# Nanobody replacements against a C40 family peptidase

The target was a C40 family peptidase from Micromonosporaceae.

Target sequence: MVSFALAQVGKRYVYATSGPNTYDCSGLVAAAYAKVGIKLPHQSEQIAAKGRRVPSGQWMPGDVIHTSGHVAIYIGGGKMVEAANPSSGVRVAPVRGGTAYRFL

Starting nanobody, numbered sequentially along the chain: QVQLQESGGGLVQAGGSLRLSCAASGHISDNYAMGWFRQAPGKEREFVGAIFWDVGYTSYADSVKDRFTISRDNAKNTVYLEMNNLKPEDTAVYYCAAIRLGLGDISDPANADYWGQGTQVTVSS

Co-folded model of the target and the binder:
């Protein structure tokens, strides 16, 4: 599912969408996890509430990084893939903080 | 504009190993995954695996997972395919491709902007 999220880099951010043409932050995460048969809610805080918290030293690619009102997918190396905002769209960015959650 | 050239193909015994190289002439932008496809006689070109150029993340087809490894050397502008425990069904022409991101599916050959000429890999039993 990480490769799916990365393949969406360059697509637009549109609020309340979950693909295939546009995504919002939780829409991208939900669409990526749907590829592996895991259904997540289309809402960032509800996603975090369903996950198991992961200590920062134990993050693995695929973990969901949550900050207030936002989720992204950790890809390793201190980086994440996210549907960031309308001006940036789907992109790779450095992790900006937050708490990781695992759904495996 | 990018040109891709594969090398390292050849004949190898079943269970053997082979390393393919794909040298790119020109700049590979962050908007690409560099991938490998293969085509056996009478079959469609199929996805083998890819590396996302900017982050180094790799993805593989199920049929080659755990046997094939993709890596890159940014200084040489080169992508590698290490193939281990080769089987006769791995016999094919192997193509390097630059696959444009943002089209949804890196395993779809229609999303590749650039292709190499191909290199033959033959695995004898």
């Amino acid at each position: 599912m990480v490769s799916f999220a990365l393949a969406q880099v360059g697509k637009r951010y549109v609020y309340a969408t979950s693909g295939p043409n546009t995504y919002d932050c939780s829409g991208l995460v939900a669409a990526a996890y749907a590829k592996v048969g895991i259904k997540l809610p289309h809402q960032s805080e509800q996603i975090a509430a369903k996950g198991r918290r992961v200590p920062s030293g134990q993050w693995m690619p695929g973990d969901v990084i949550h900050t207030s009102g936002h989720v992204a997918i950790y890809i390793g190396g201190g980086k994440m893939v996210e549907a960031a905002n309308p001006s940036s769209g789907v992109r790779v960015a450095p992790v900006r903080g937050g708490t990781a959650y695992r759904f495996l | 504009q990018v040109q891709l050239q594969e090398s390292g193909g050849g004949l190898v015994q079943a269970g053997g190993s082979l390393r393919l190289s794909c040298a790119a002439s020109g700049h590979i932008s962050d908007n690409y995954a560099m991938g490998w496809f293969r085509q056996a006689p009478g079959k469609e070109r199929e996805f083998v695996g890819a590396i996302f150029w900017d982050v180094g993340y790799t993805s593989y087809a199920d049929s080659v997972k755990d046997r094939f490894t993709i890596s890159r050397d940014n200084a040489k502008n080169t992508v590698y395919l290490e193939m281990n425990n080769l089987k006769p069904e791995d016999t094919a022409v192997y193509y390097c491709a630059a696959i444009r991101l943002g089209l949804g599916d890196i395993s779809d050959p229609a999303n590749a902007d650039y292709w190499g000429q191909g290199t033959q890999v033959t695995v004898s039993s």

The structures and effects described here were all predicted by computation, and none was measured.

## D54Q

The D54Q mutant was predicted to bind more tightly than the starting nanobody. In CDR2, D54 had only grazed the target's K79 and V92, whereas Q54 settled against V92, a strand residue. Glutamine is longer than aspartate and uncharged, which probably made it a better neighbour for a hydrophobic side chain. This mutant became the incumbent.

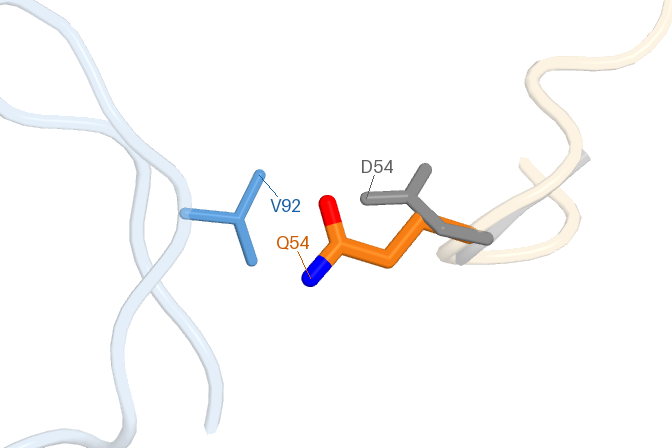
D54Q beside target V92, with the old side chain in gray, the new one in orange and the target in blue. Dashes in these pictures mark polar contacts in a single prediction; the description keeps to bonds found in a majority of the models.

## S59D/L103V

The computed outcome of S59D/L103V was a more stable complex. In CDR2, S59 had just brushed the target's helical S3, while D59 rested against it and formed a hydrogen bond, as suits a carboxylate facing a serine. In CDR3, L103 had lightly touched target A7, but V103 made no consistent contact, and the backbone of binder G104 lost its hydrogen bond to target Q8.

The new bond to S3 was an appealing explanation, although this mutant could not separate the two replacements. Both were carried forward.

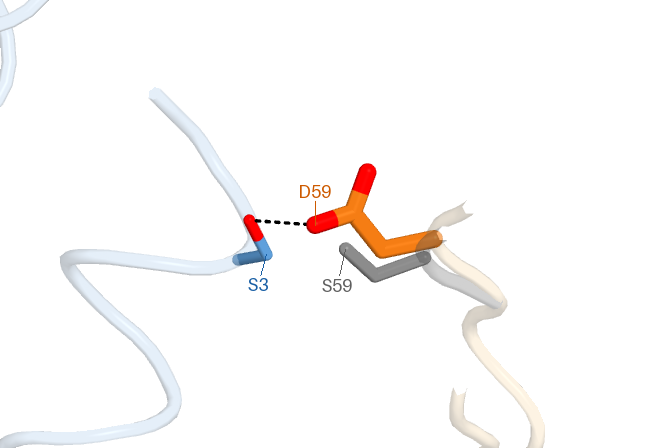
The S59D replacement with target S3.

## D113N

Next came D113N, which made no appreciable difference to predicted binding. Neither aspartate nor asparagine at this CDR3 position kept up any contact with the target, so removing the charge apparently mattered little. The incumbent kept D113.

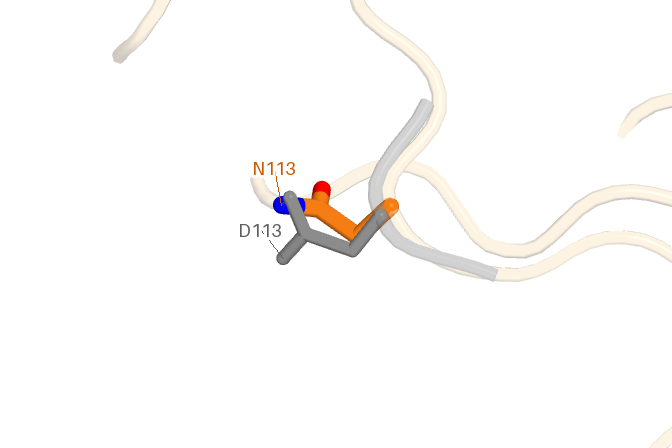
D113N, with no target residue near enough to be drawn.

## F52D/Y57F

With F52D/Y57F, expected affinity fell sharply, and the nanobody could not be placed reliably on the target. In the incumbent, both CDR2 rings lay against the target helix, F52 on S3 and L6, and Y57 on V2, S3 and L6. Putting a charge beside L6 in place of a phenyl ring seemed more disruptive than removing a tyrosine hydroxyl, but the two effects were not isolated. Neither replacement was kept.

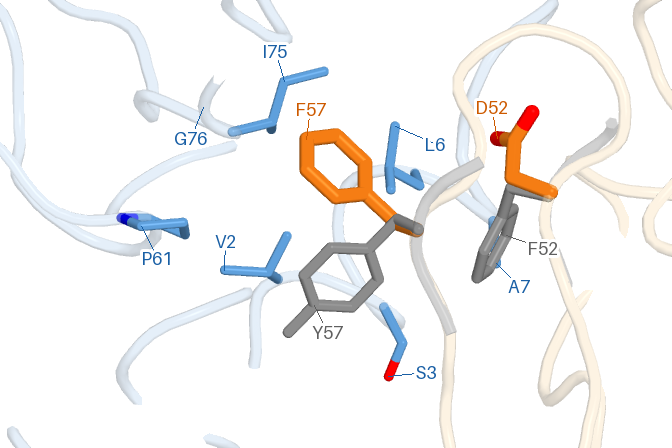
F52D/Y57F laid onto the earlier design's pose, with target residues including V2, S3, L6 and A7.

## L101I

L101I came out as probably a looser binder than the incumbent. In CDR3, L101 had leaned on V9, in the target loop just past the helix. I101 reached both A7 and V9, but its neighbour G102 lost a backbone-to-backbone hydrogen bond with V9. Isoleucine branches close to the main chain and may have nudged the loop out of alignment, at a cost the added contact did not cover. Leucine stayed.

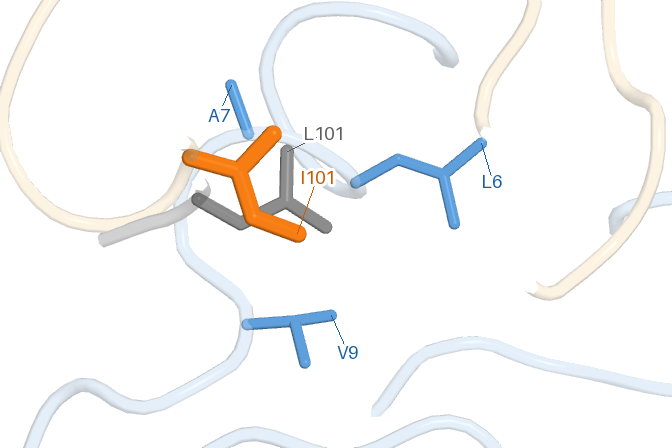
L101I with target L6, A7 and V9.

## L101P

Against the incumbent, L101P lost heavily on predicted binding. Proline only skimmed target A7 and V9, giving up leucine's firm contact with V9, and over in CDR2, Q54 no longer sat against target V92. The short, rigid ring may have shifted how the whole nanobody was seated, so it was not retained. Together with L101I, this suggested that shape mattered here as well as hydrophobicity.

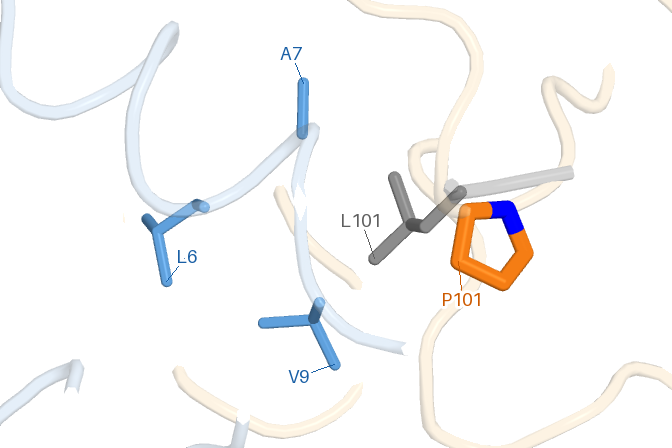
L101P with target L6, A7 and V9.

## D59S/V103G

The D59S/V103G mutant was expected to bind less tightly than the incumbent. Returning to serine at binder position 59 removed the hydrogen bond to target S3 and left only a glancing contact. G103 brushed target A7, where V103 had made no lasting contact, and binder G104 regained its backbone hydrogen bond to target Q8.

That recovered bond evidently did not offset the losses, which could have come from the missing aspartate, a floppier CDR3 or both. The incumbent was unchanged.

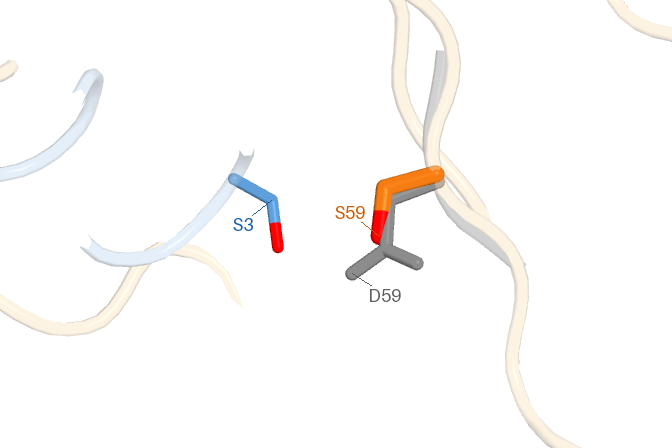
The D59S replacement with target S3.

## D59N/G102S

The modelled outcome of D59N/G102S was a greatly destabilized complex, with no trustworthy binding arrangement. In the incumbent, D59 was hydrogen-bonded to target S3, and the G102 backbone to the backbones of target A7 and V9.

Asparagine can still form hydrogen bonds, which made G102S the more natural suspect. Glycine permits close approaches and backbone angles that other residues find difficult. The blame could not be assigned from this pair, however, and both were discarded.

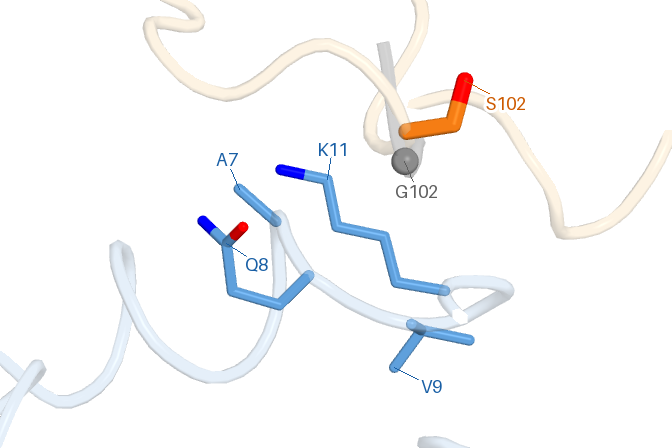
G102S laid onto the earlier design's pose, with target A7, Q8, V9 and K11.

## G102W

On its own, G102W badly hurt predicted binding. The nanobody adopted a different pose, with W102 lying against target M60 in place of glycine's backbone bonds to A7 and V9. There was probably no room for an indole where the two main chains had met. The M60 contact belonged to a much less favorable arrangement, and glycine was kept.

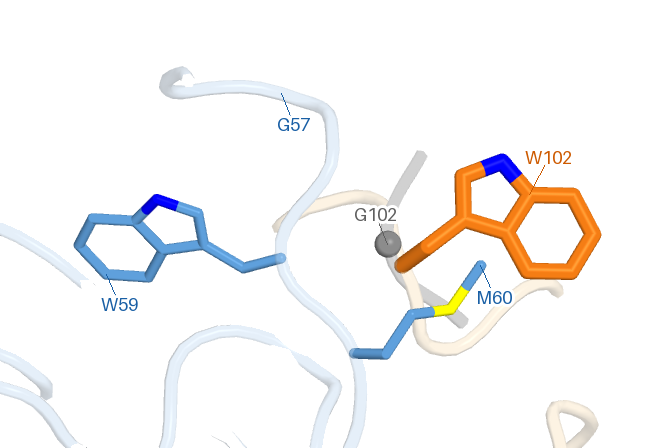
G102W with the old binder laid onto the new pose, near target G57, W59 and M60.

## D59I

With D59I, computed affinity decreased. Isoleucine still pressed against target S3, but its hydrocarbon side chain could not make aspartate's hydrogen bond. This single replacement showed that D59 mattered in its own right, probably through that polar interaction, and it remained in the incumbent.

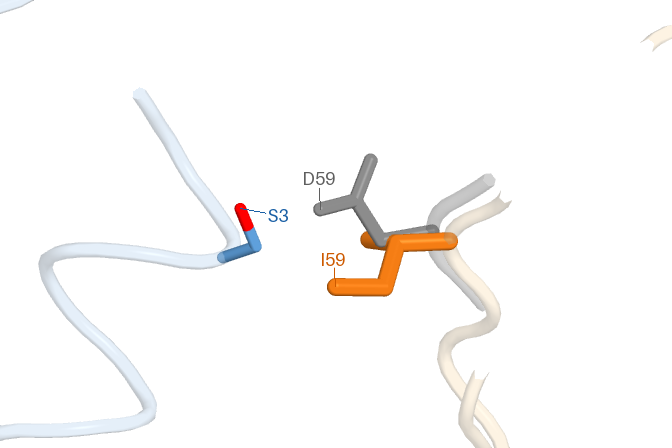
D59I with target S3.

## F52Q

F52Q was flagged as probably far looser than the incumbent, and no convincing complex emerged. F52 had covered target S3 and L6 with a broad, nonpolar ring that a flexible, polar glutamine presumably could not match. Losing F52 was thus enough to undo the predicted interface even with Y57 intact. The replacement was dropped.

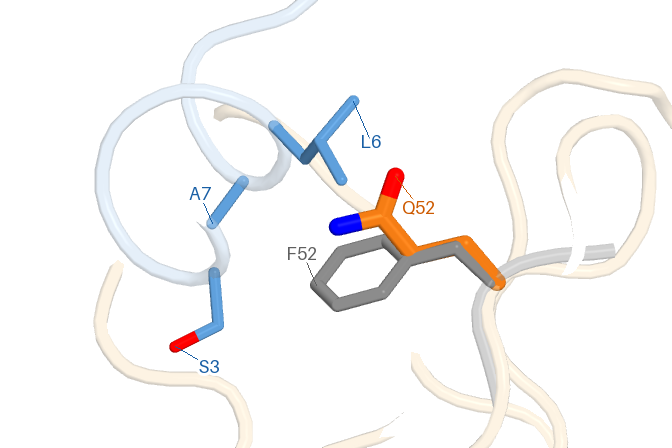
F52Q laid onto the earlier design's pose, with target S3, L6 and A7.

## G104P

Against the incumbent, G104P likely won on binding. In CDR3, G104 had only grazed target A7, and P104 made similarly faint contacts with target F4, Q8 and K11. The larger change was next door, where the backbone of binder V103 gained hydrogen bonds to the target's A7 backbone and to Q8.

Proline restricts main-chain rotation, so it may have held the loop in a shape that presented V103 to the end of the helix. This mutant became the incumbent.

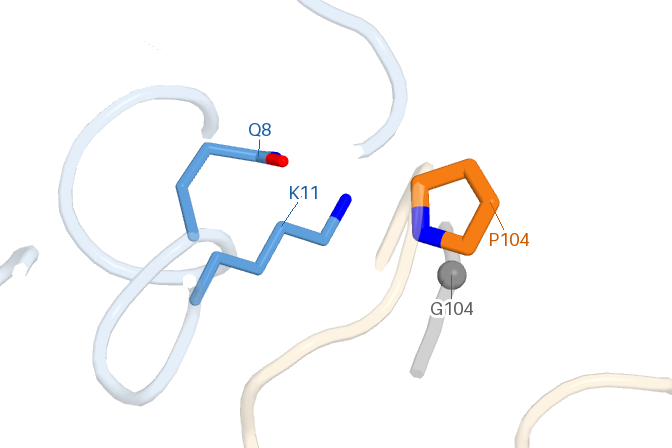
G104P with target Q8 and K11.

## I106N

The I106N mutant was predicted to hold the target less tightly than the incumbent. Both the old and new CDR3 residues made only light contact with target S3 and A7, so the contacts did not explain the decline. Isoleucine was retained.

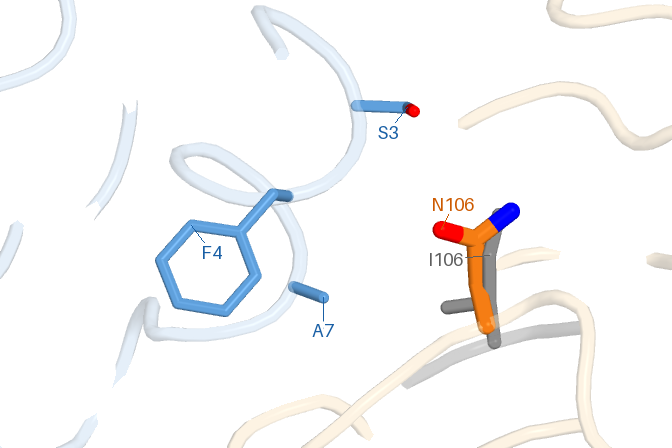
I106N with target S3, F4 and A7.

## D59F/G102S

The outcome of D59F/G102S was a large predicted loss of stability, leaving the nanobody without a dependable position on the target. Phenylalanine could not reproduce D59's hydrogen bond to target S3, and serine added a side chain where G102 had met the backbones of target A7 and V9.

Every mutant lacking G102 had now fared very poorly, whereas D59I alone had cost less. That pointed toward the glycine, although G102S was never tried by itself. Neither replacement was carried forward.

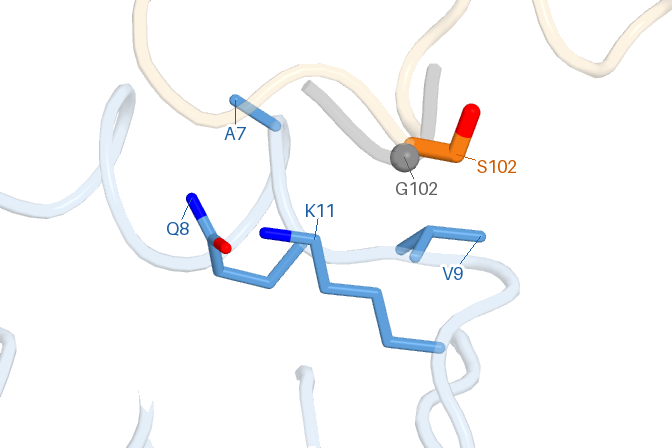
G102S laid onto the earlier design's pose, with target A7, Q8, V9 and K11.

## V103L

Then came V103L, which severely weakened modelled binding. Unlike V103, with its backbone hydrogen bonds to target A7 and Q8, L103 merely brushed target A7 and K11. Binder L101 also lost its hold on target V9.

Leucine had been the starting residue, but it now had P104 beside it. In that setting, the smaller, beta-branched valine probably supported the bonded loop shape better, and it stayed.

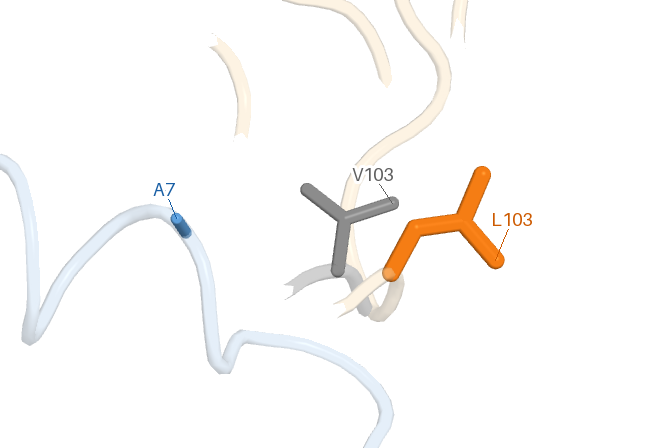
V103L with target A7.

## F52P

With F52P, expected affinity dropped steeply, and no credible docking arrangement was found. Proline lacked the reach and flat surface that F52 had offered target S3 and L6, and it may also have distorted CDR2. As with glutamine, loss of the aromatic ring was the simplest explanation. The incumbent stood.

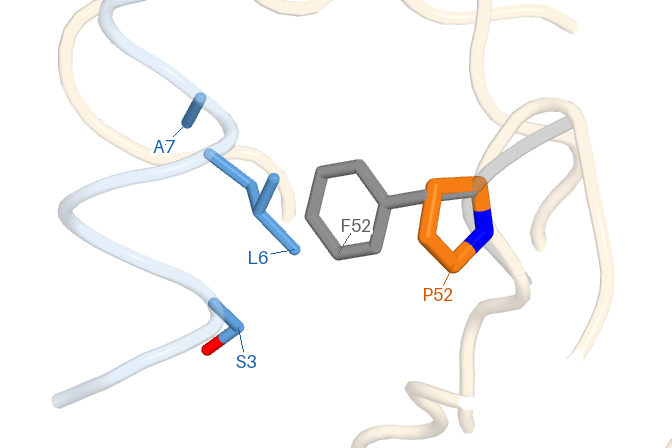
F52P laid onto the earlier design's pose, with target S3, L6 and A7.

## The best design and what the target wanted

The best design carried D54Q/S59D/L103V/G104P. It was predicted to bind far better than the starting nanobody, with a confidently modelled interface.

Final sequence: QVQLQESGGGLVQAGGSLRLSCAASGHISDNYAMGWFRQAPGKEREFVGAIFWQVGYTDYADSVKDRFTISRDNAKNTVYLEMNNLKPEDTAVYYCAAIRLGVPDISDPANADYWGQGTQVTVSS

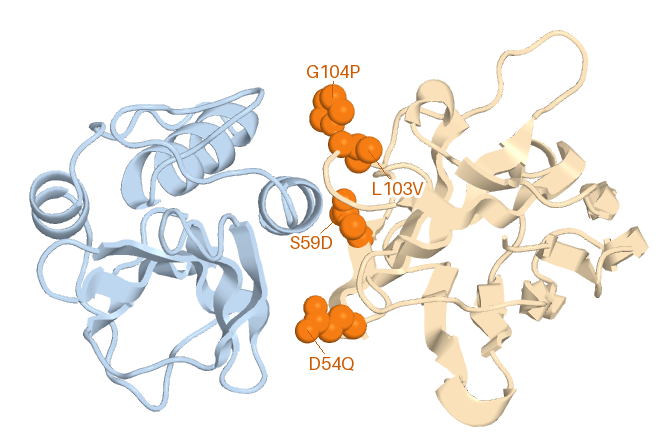
The whole final complex, with the target in pale blue, the binder in pale orange and the side chains that differ from the start as orange spheres.

In CDR2, the predictions favored an aromatic F52 over target S3 and L6, a longer neutral Q54 against target V92, and a hydrogen-bond acceptor, D59, facing target S3. Binder V55 covered target L6, I75 and V92, and Y57 lay along the helix, though neither was tested alone.

In CDR3, they favored a loop shaped for backbone hydrogen bonding to target A7, Q8 and V9. That meant leucine at 101, side-chain-free glycine at 102, and valine at 103 followed by proline at 104. Isoleucine was preferred to asparagine at 106, while 113 tolerated losing its charge.

The changes to avoid, by these predictions, were removing the aromatic ring at 52, putting a hydrophobic residue at 59, substituting isoleucine or proline at 101, adding bulk at 102, and placing leucine at 103 next to P104.